A nanobody against a putative Se/S carrier protein-like domain

A valine in a loop of the target lay at the heart of the site, where a proline, a threonine and a phenylalanine of the starting nanobody converged on it. The target was a bacterial protein described as a putative Se/S carrier protein-like domain-containing protein. All structures and binding outcomes described here were computed, and none was measured by experiment.

The target sequence was: MVREGERVAIFNSIHRVMKAEKLLKGQGMVILLIPAPRDLHADCGLAIRYASADAVAVESSLREADLEPEEIHEKTAVGYSRLP

The starting nanobody sequence was: EVQLVESGGGLVQPGGSLRLSCAASGFTFSDSPLSWVRQAPGKGLEWIGRIYTGDIRAYNPSLKSLVTISRDNSKNTLYLQMNSLRAEDTATYYCATTLVDEALEEFIEYWGQGTTVTVSS

The predicted pose of the binder on its target:
Amino acid sequence: MVREGERVAIFNSIHRVMKAEKLLKGQGMVILLIPAPRDLHADCGLAIRYASADAVAVESSLREADLEPEEIHEKTAVGYSRLP
Amino acid sequence: EVQLVESGGGLVQPGGSLRLSCAASGFTFSDSPLSWVRQAPGKGLEWIGRIYTGDIRAYNPSLKSLVTISRDNSKNTLYLQMNSLRAEDTATYYCATTLVDEALEEFIEYWGQGTTVTVSS
Repeated sequence: MVREGERVAIFNSIHRVMKAEKLLKGQGMVILLIPAPRDLHADCGLAIRYASADAVAVESSLREADLEPEEIHEKTAVGYSRLP
Repeated sequence: EVQLVESGGGLVQPGGSLRLSCAASGFTFSDSPLSWVRQAPGKGLEWIGRIYTGDIRAYNPSLKSLVTISRDNSKNTLYLQMNSLRAEDTATYYCATTLVDEALEEFIEYWGQGTTVTVSS
């Protein structure tokens, strides 16, 4: 379950999300591969969940590997907020 | 059982250097991110930095020039090197790790008891 202060990265293909998960786990990032939250309507059905405190490290690694997610959402007290 | 034990604290003069250690057990050390956090007397927690696998590090920008985080996977030990210490660096220093509980789909944070550093002339 995604908690306040966590982020969810949405990918447009199963291949990309699986590659991203493998990369991030290999780097010691604390992430979970989860079913995409229903509110976010992810095409591939899977998403990567991580703490906002790790966002710089996680998101930099994805960018360097050309695995930028299509969307990033942050869980707030009132629901998901899409980040730029 | 996850355990983190900090050591190396003590009294040091301004301008001095100190290396803190954090001995870890009860989890796969090399696969986990490890953090240093400090708390000065009467103040809130201040994040110092975190180290990931592959020498990926993130530091508090205000402390980046004064500290270096490293680890020795063969000894399951995390280190904090501090240089040019000032009175404002007086604090209790904690190490921490975050583990994934896959069954509960939760991130669980574990902390040590802390080691105290006093910077005083």

Residues are numbered sequentially along each chain, without an antibody numbering scheme. The central valine was target V30, met by binder P33 from CDR1 and by T98 and F107 from CDR3. The binder's CDR2 lay against target Q27, M29, D54 and A57, while CDR3 also covered L32 and reached the basic residues R3, K25 and R49. Each round altered the best design so far, called the reference, which at first was the starting nanobody.

Round 1 made the change T98V, at the binder threonine resting against target V30. The variant came out behind in the prediction and was dropped. It could not be placed reliably on the target. Valine is nearly the same size as threonine, so the missing hydroxyl may have mattered, although no hydrogen bond from it to the target had been seen.

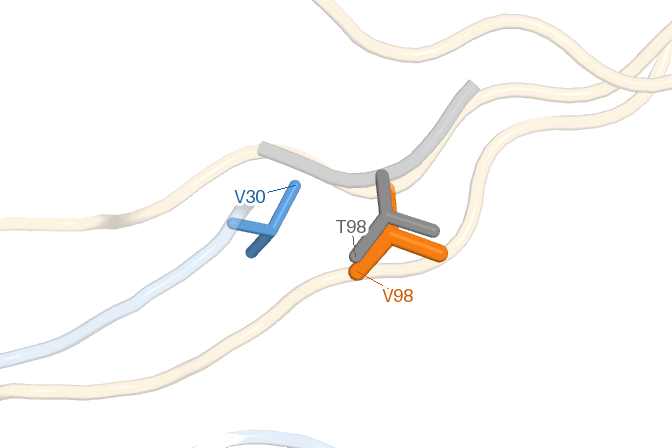
T98V beside target V30, overlaid on the earlier pose, with the old side chain gray, the new one orange and the target residue blue. Only one of the repeated predictions is pictured each time, with dashes for its possible hydrogen bonds; some don't hold up in repeat predictions, and the text doesn't count them.

In round 2, E102Y replaced a CDR3 glutamate that formed a salt bridge with target K25. Predicted binding was improved, and the variant became the reference. The tyrosine gave up the ion pair and lay against target L32. Covering a leucine with an aromatic ring was probably worth more than a salt bridge competing with water.

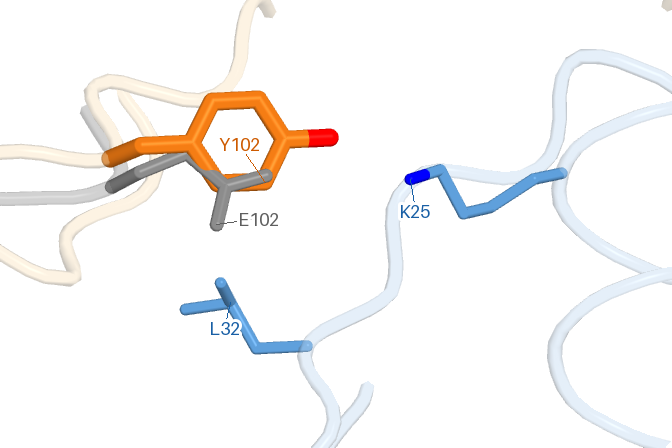
E102Y with target K25 and L32.

Round 3 tested R50D, reversing the charge of the CDR2 arginine paired with target D54. The change was predicted to be severely damaging and was discarded. No dependable binding pose emerged. The likely cause was that an attraction had been exchanged for repulsion between carboxylates.

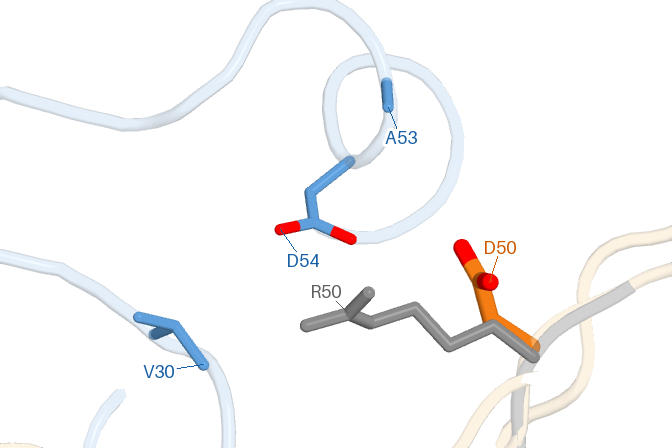
R50D overlaid on the earlier pose, with target V30, A53 and D54.

Round 4 introduced V100F at a CDR3 valine in contact with target L32. This design scored far below the reference, so the valine stayed. The modelled complex was uncertain, and a plausible reading is that the space beside L32 could take a small branched side chain but not a phenyl ring.

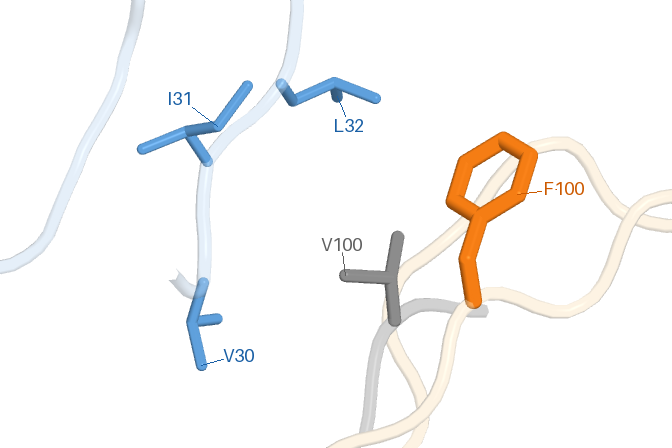
V100F with target V30, I31 and L32.

In round 5, A58V enlarged a CDR2 alanine that had no persistent contact with the target. It came out ahead in the prediction and was carried forward. The new valine reached V56 and A57 on a target helix, and elsewhere binder V100 gained contact with target V30. The added methyl groups appeared to fill a gap that alanine had left open.

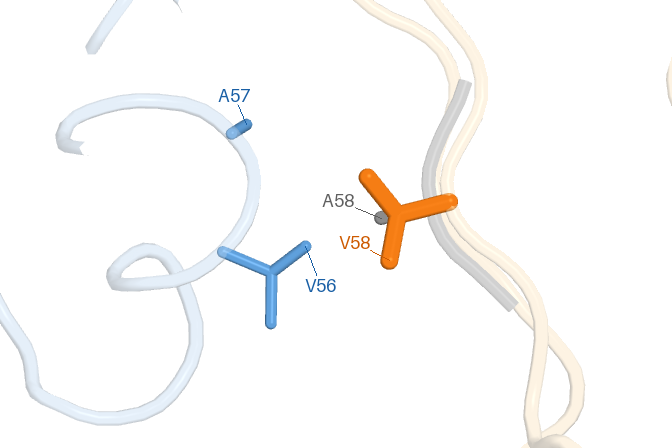
A58V with target V56 and A57.

Round 6 lengthened the same side chain with V58L, replacing the valine that now touched target V56 and A57. Predicted binding was reduced, and the reference stood. Leucine kept the contact with V56 but lost A57, suggesting that valine's compact shape matched the helix surface more closely.

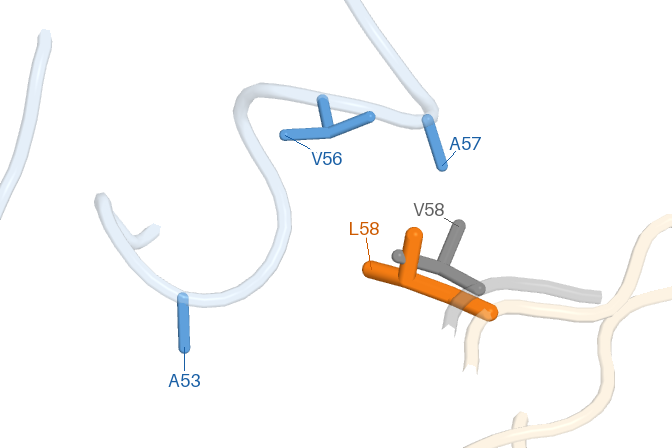
V58L with target A53, V56 and A57.

The change in round 7 was Y52R. This CDR2 tyrosine lay against target M29, D54 and A57 and formed a hydrogen bond with D54. The variant fell far behind in the prediction and was set aside, with no trustworthy placement on the target. Arginine could in principle pair with the aspartate, but it presumably could not replace a flat ring against methionine and alanine.

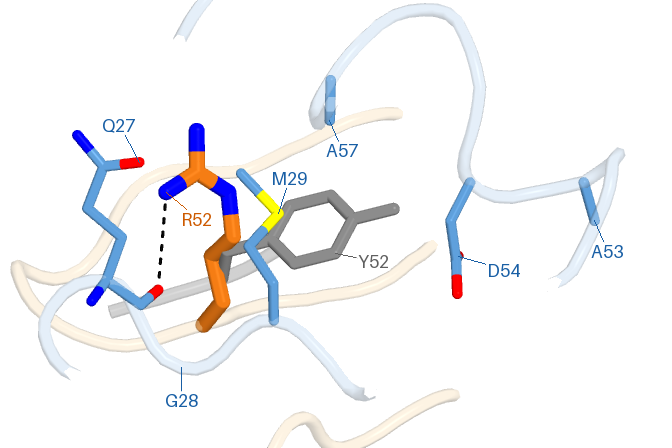
Y52R with nearby target residues, including M29, D54 and A57.

Round 8 returned to the binder arginine that bridged to target D54, this time with R50Y. The change was predicted to be very harmful, and arginine was retained. The binding geometry was left unresolved. Since a neutral ring and an acid had both fared badly here, loss of the salt bridge was the simplest shared explanation.

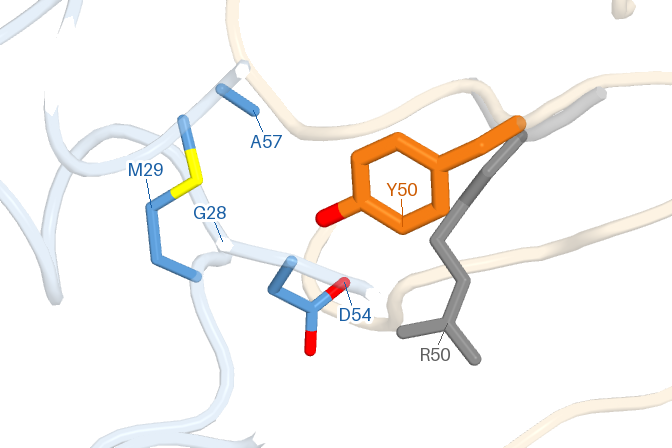
R50Y overlaid on the earlier pose, with target G28, M29, D54 and A57.

Round 9 combined T53L, V58A and E105G. In the reference, binder T53 touched target Q27 and formed hydrogen bonds with the backbone of G26, Q27 and G28. Binder V58 met target V56 and A57, and E105 made a backbone hydrogen bond to target R49. The combination scored below the reference and was not kept.

Binder L53 lay against Q27 and G28, keeping only the main-chain hydrogen bond to Q27, and G105 preserved the bond to R49. A58 no longer reached the helix, and V100 lost contact with target V30. Undoing the gain of round 5 could account for the result, though the changes were not separated.

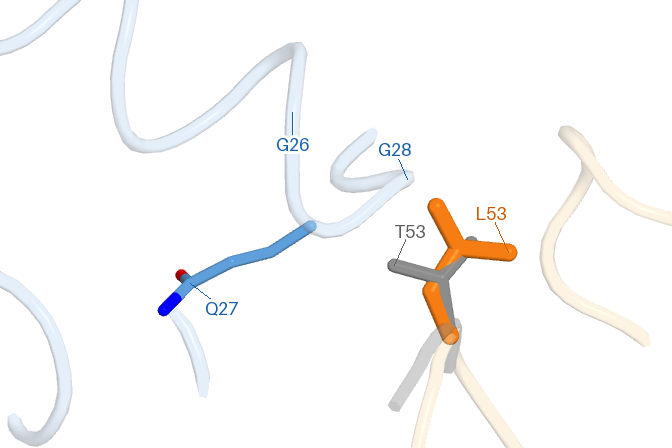
T53L with target G26, Q27 and G28.

Round 10 brought together D31E, P33D and Y102V. Binder D31 only grazed target G28, whereas P33 sat against V30 and Y102 against L32. Predicted binding was greatly reduced, and all three changes were dropped. Without a credible pose, the cause could not be assigned. A charge beside V30, the loss of proline's rigidity and a smaller side chain near L32 were all possible contributors.

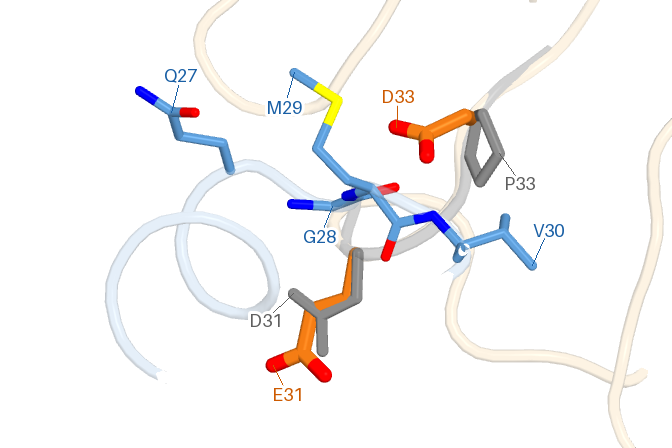
P33D and D31E overlaid on the earlier pose, with target Q27, G28, M29 and V30.

In round 11 the changes were P33N, R50K and F107N. Binder P33 touched target V30, R50 paired with target D54, and F107 nestled among target E6, V30, I31, L32, R49 and Y50. The variant scored far below the reference, which remained in place. No well-defined complex was obtained. Replacing nonpolar rings with small amides probably stripped away much of the packing around V30, and whether lysine alone could stand in for the arginine remained unknown.

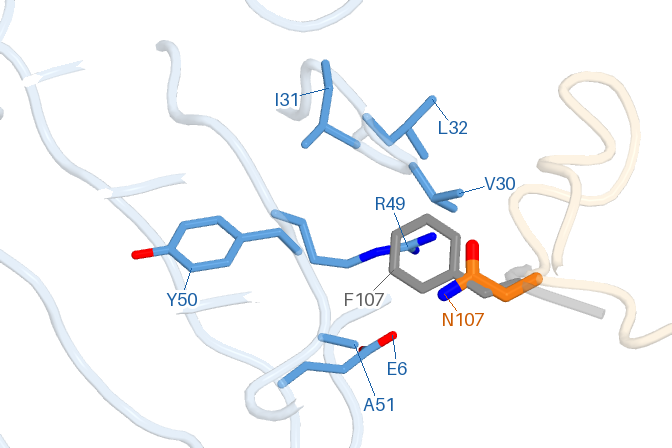
F107N with target E6, V30, I31, L32, R49, Y50 and A51.

Round 12 tried T98I at the binder threonine next to target V30. It was predicted to be harmful and was not adopted. Isoleucine still touched V30, so the contacts did not explain the loss. Together with round 1, the result hinted that threonine's hydroxyl had a role that a purely nonpolar side chain could not fill.

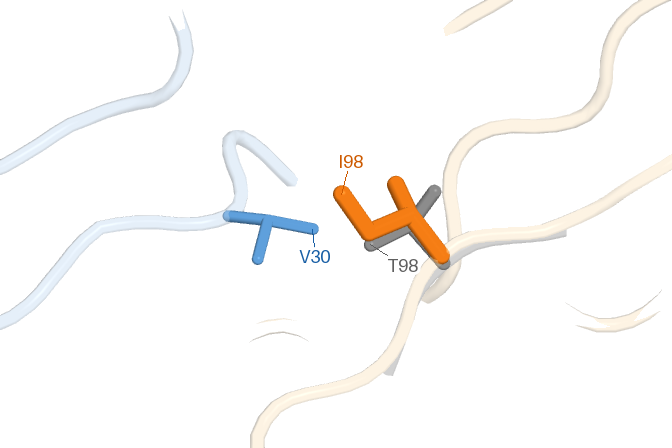
T98I with target V30.

Round 13 made the change G54K at a CDR2 glycine with no lasting target contact. It was predicted to be advantageous, and this design became the reference. The lysine merely brushed target G26, while binder V100 lost its contact with target V30. These contacts offered no clear reason for the gain, which may have come from altered charge or loop conformation.

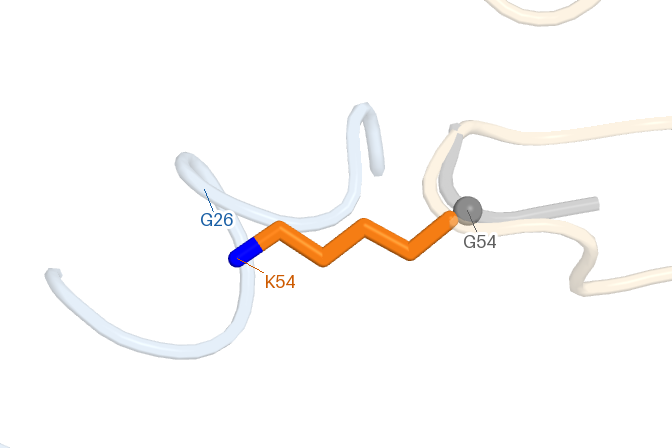
G54K with target G26.

Round 14 applied V58A, Y102E and E105G. Binder V58 had rested on target V56 and A57, Y102 had covered L32, and E105 had made its backbone hydrogen bond to R49. The design came out far behind in the prediction and was abandoned. A58 lost the helix contacts, E102 returned to the salt bridge with target K25, and G105 kept the backbone bond. Reversing two earlier gains was the likely cost, although glycine's flexibility may have added to it.

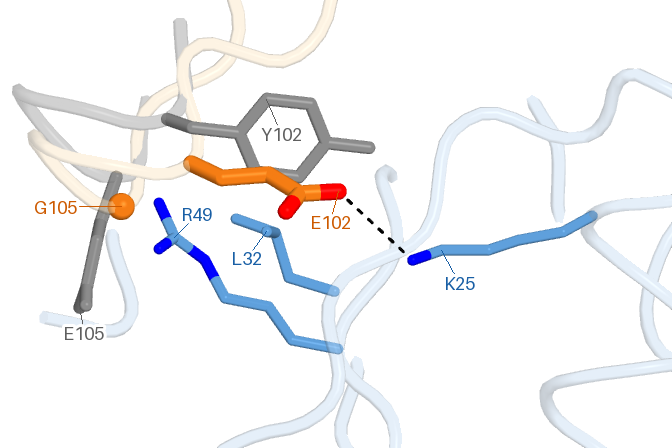
E105G and Y102E with target K25, L32 and R49.

In round 15, T98D put an acid in place of the binder threonine adjoining target V30. Predicted binding was sharply reduced, and threonine stayed. The aspartate still met V30, and binder V100 regained contact with that same valine. The penalty therefore probably came from the chemistry of the contact, since a carboxylate must shed water to lie against a nonpolar side chain.

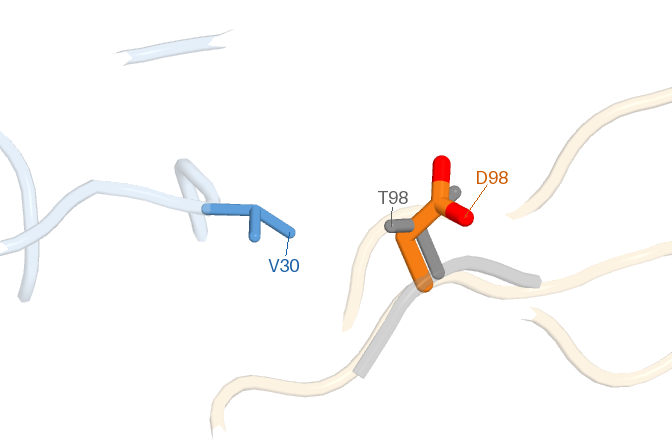
T98D with target V30.

Round 16 combined D31K, T53L and I108K. Binder D31 lightly touched target G28, T53 lay against Q27 and bonded to the backbone from G26 to G28, and I108 in CDR3 had no stable target contact. The variant scored above the reference and replaced it.

Binder K31 still only skimmed G28, and K108 found no steady partner. As in round 9, L53 kept the main-chain bond to Q27, lost the other hydrogen bonds and lay against Q27 and G28. Either this packing or the added positive charge might have helped, but no single change could be credited.

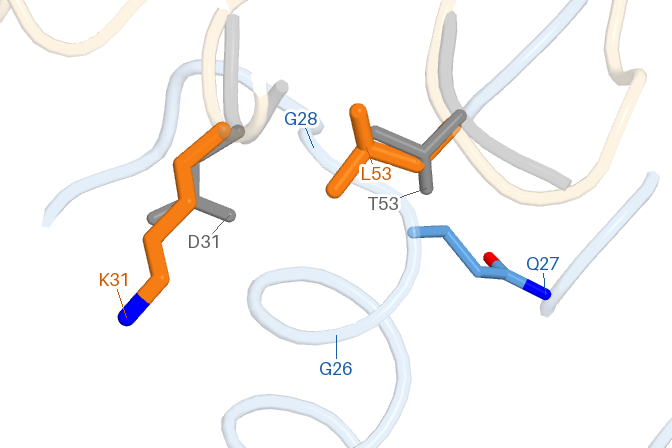
T53L and D31K with target G26, Q27 and G28.

Round 17 tested F107S, at the binder phenylalanine surrounded by target E6, V30, I31, L32, R49 and Y50. The change was predicted to be highly damaging and was rejected. Serine made only a glancing contact with V30. Binder E106 also lost its salt bridge with target R3, while Y102 gained contact with target K25. Removing the ring apparently left a hollow unfilled and let the neighboring loop shift.

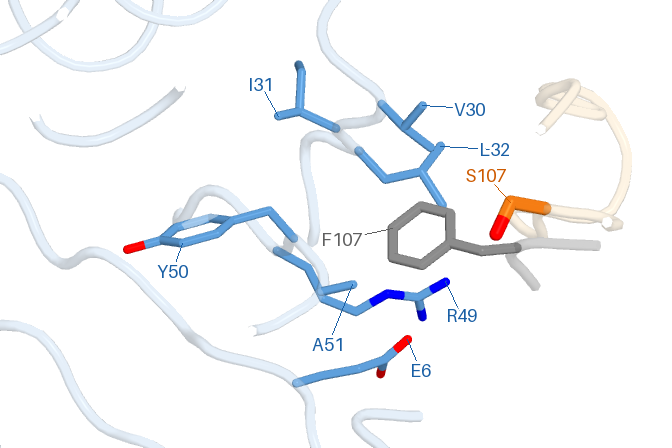
F107S with target E6, V30, I31, L32, R49, Y50 and A51.

The best design overall was the reference from round 16, carrying D31K, T53L, G54K, A58V, E102Y and I108K. It came out far ahead of the starting nanobody in the prediction, and its interface was modelled with confidence.

Its sequence was: EVQLVESGGGLVQPGGSLRLSCAASGFTFSKSPLSWVRQAPGKGLEWIGRIYLKDIRVYNPSLKSLVTISRDNSKNTLYLQMNSLRAEDTATYYCATTLVDYALEEFKEYWGQGTTVTVSS

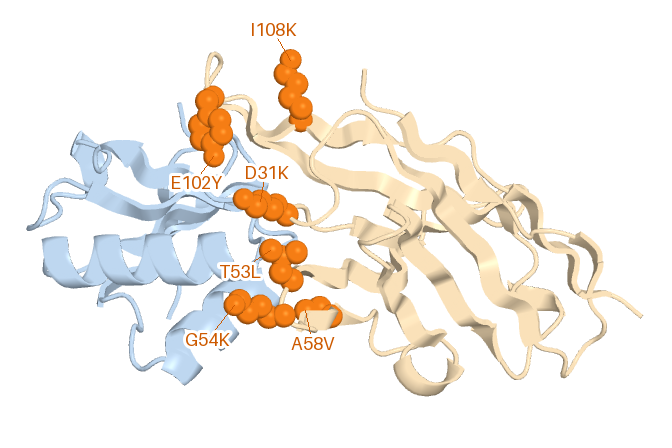
The whole final complex, with the target pale blue, the binder pale orange and the side chains that differ from the start shown as orange spheres.

Against this target, the predictions favored a binder that covered target V30 and L32 with closely fitted, uncharged side chains. In the binder, that meant a large aromatic ring at F107, a small branched residue at V100, tyrosine rather than glutamate at position 102, and threonine at position 98. P33 completed the patch, though it was never changed alone. In CDR2, the predictions favored R50 and Y52 for their salt bridge, hydrogen bond and packing around target D54, and valine over alanine or leucine at position 58. Around this core, binder positions 53 and 105 made backbone hydrogen bonds to target Q27 and R49 that survived side-chain changes, and E106 paired with target R3. Lysine at binder position 54 was predicted to be helpful on its own, whereas K31, L53 and K108 were supported only as a group.

The changes to avoid, by the same predictions, were an acid or a purely nonpolar residue at binder position 98, a bulky ring at 100, loss of the positive charge at 50, and replacement of the aromatic rings at 52 and 107 with charged or small polar side chains.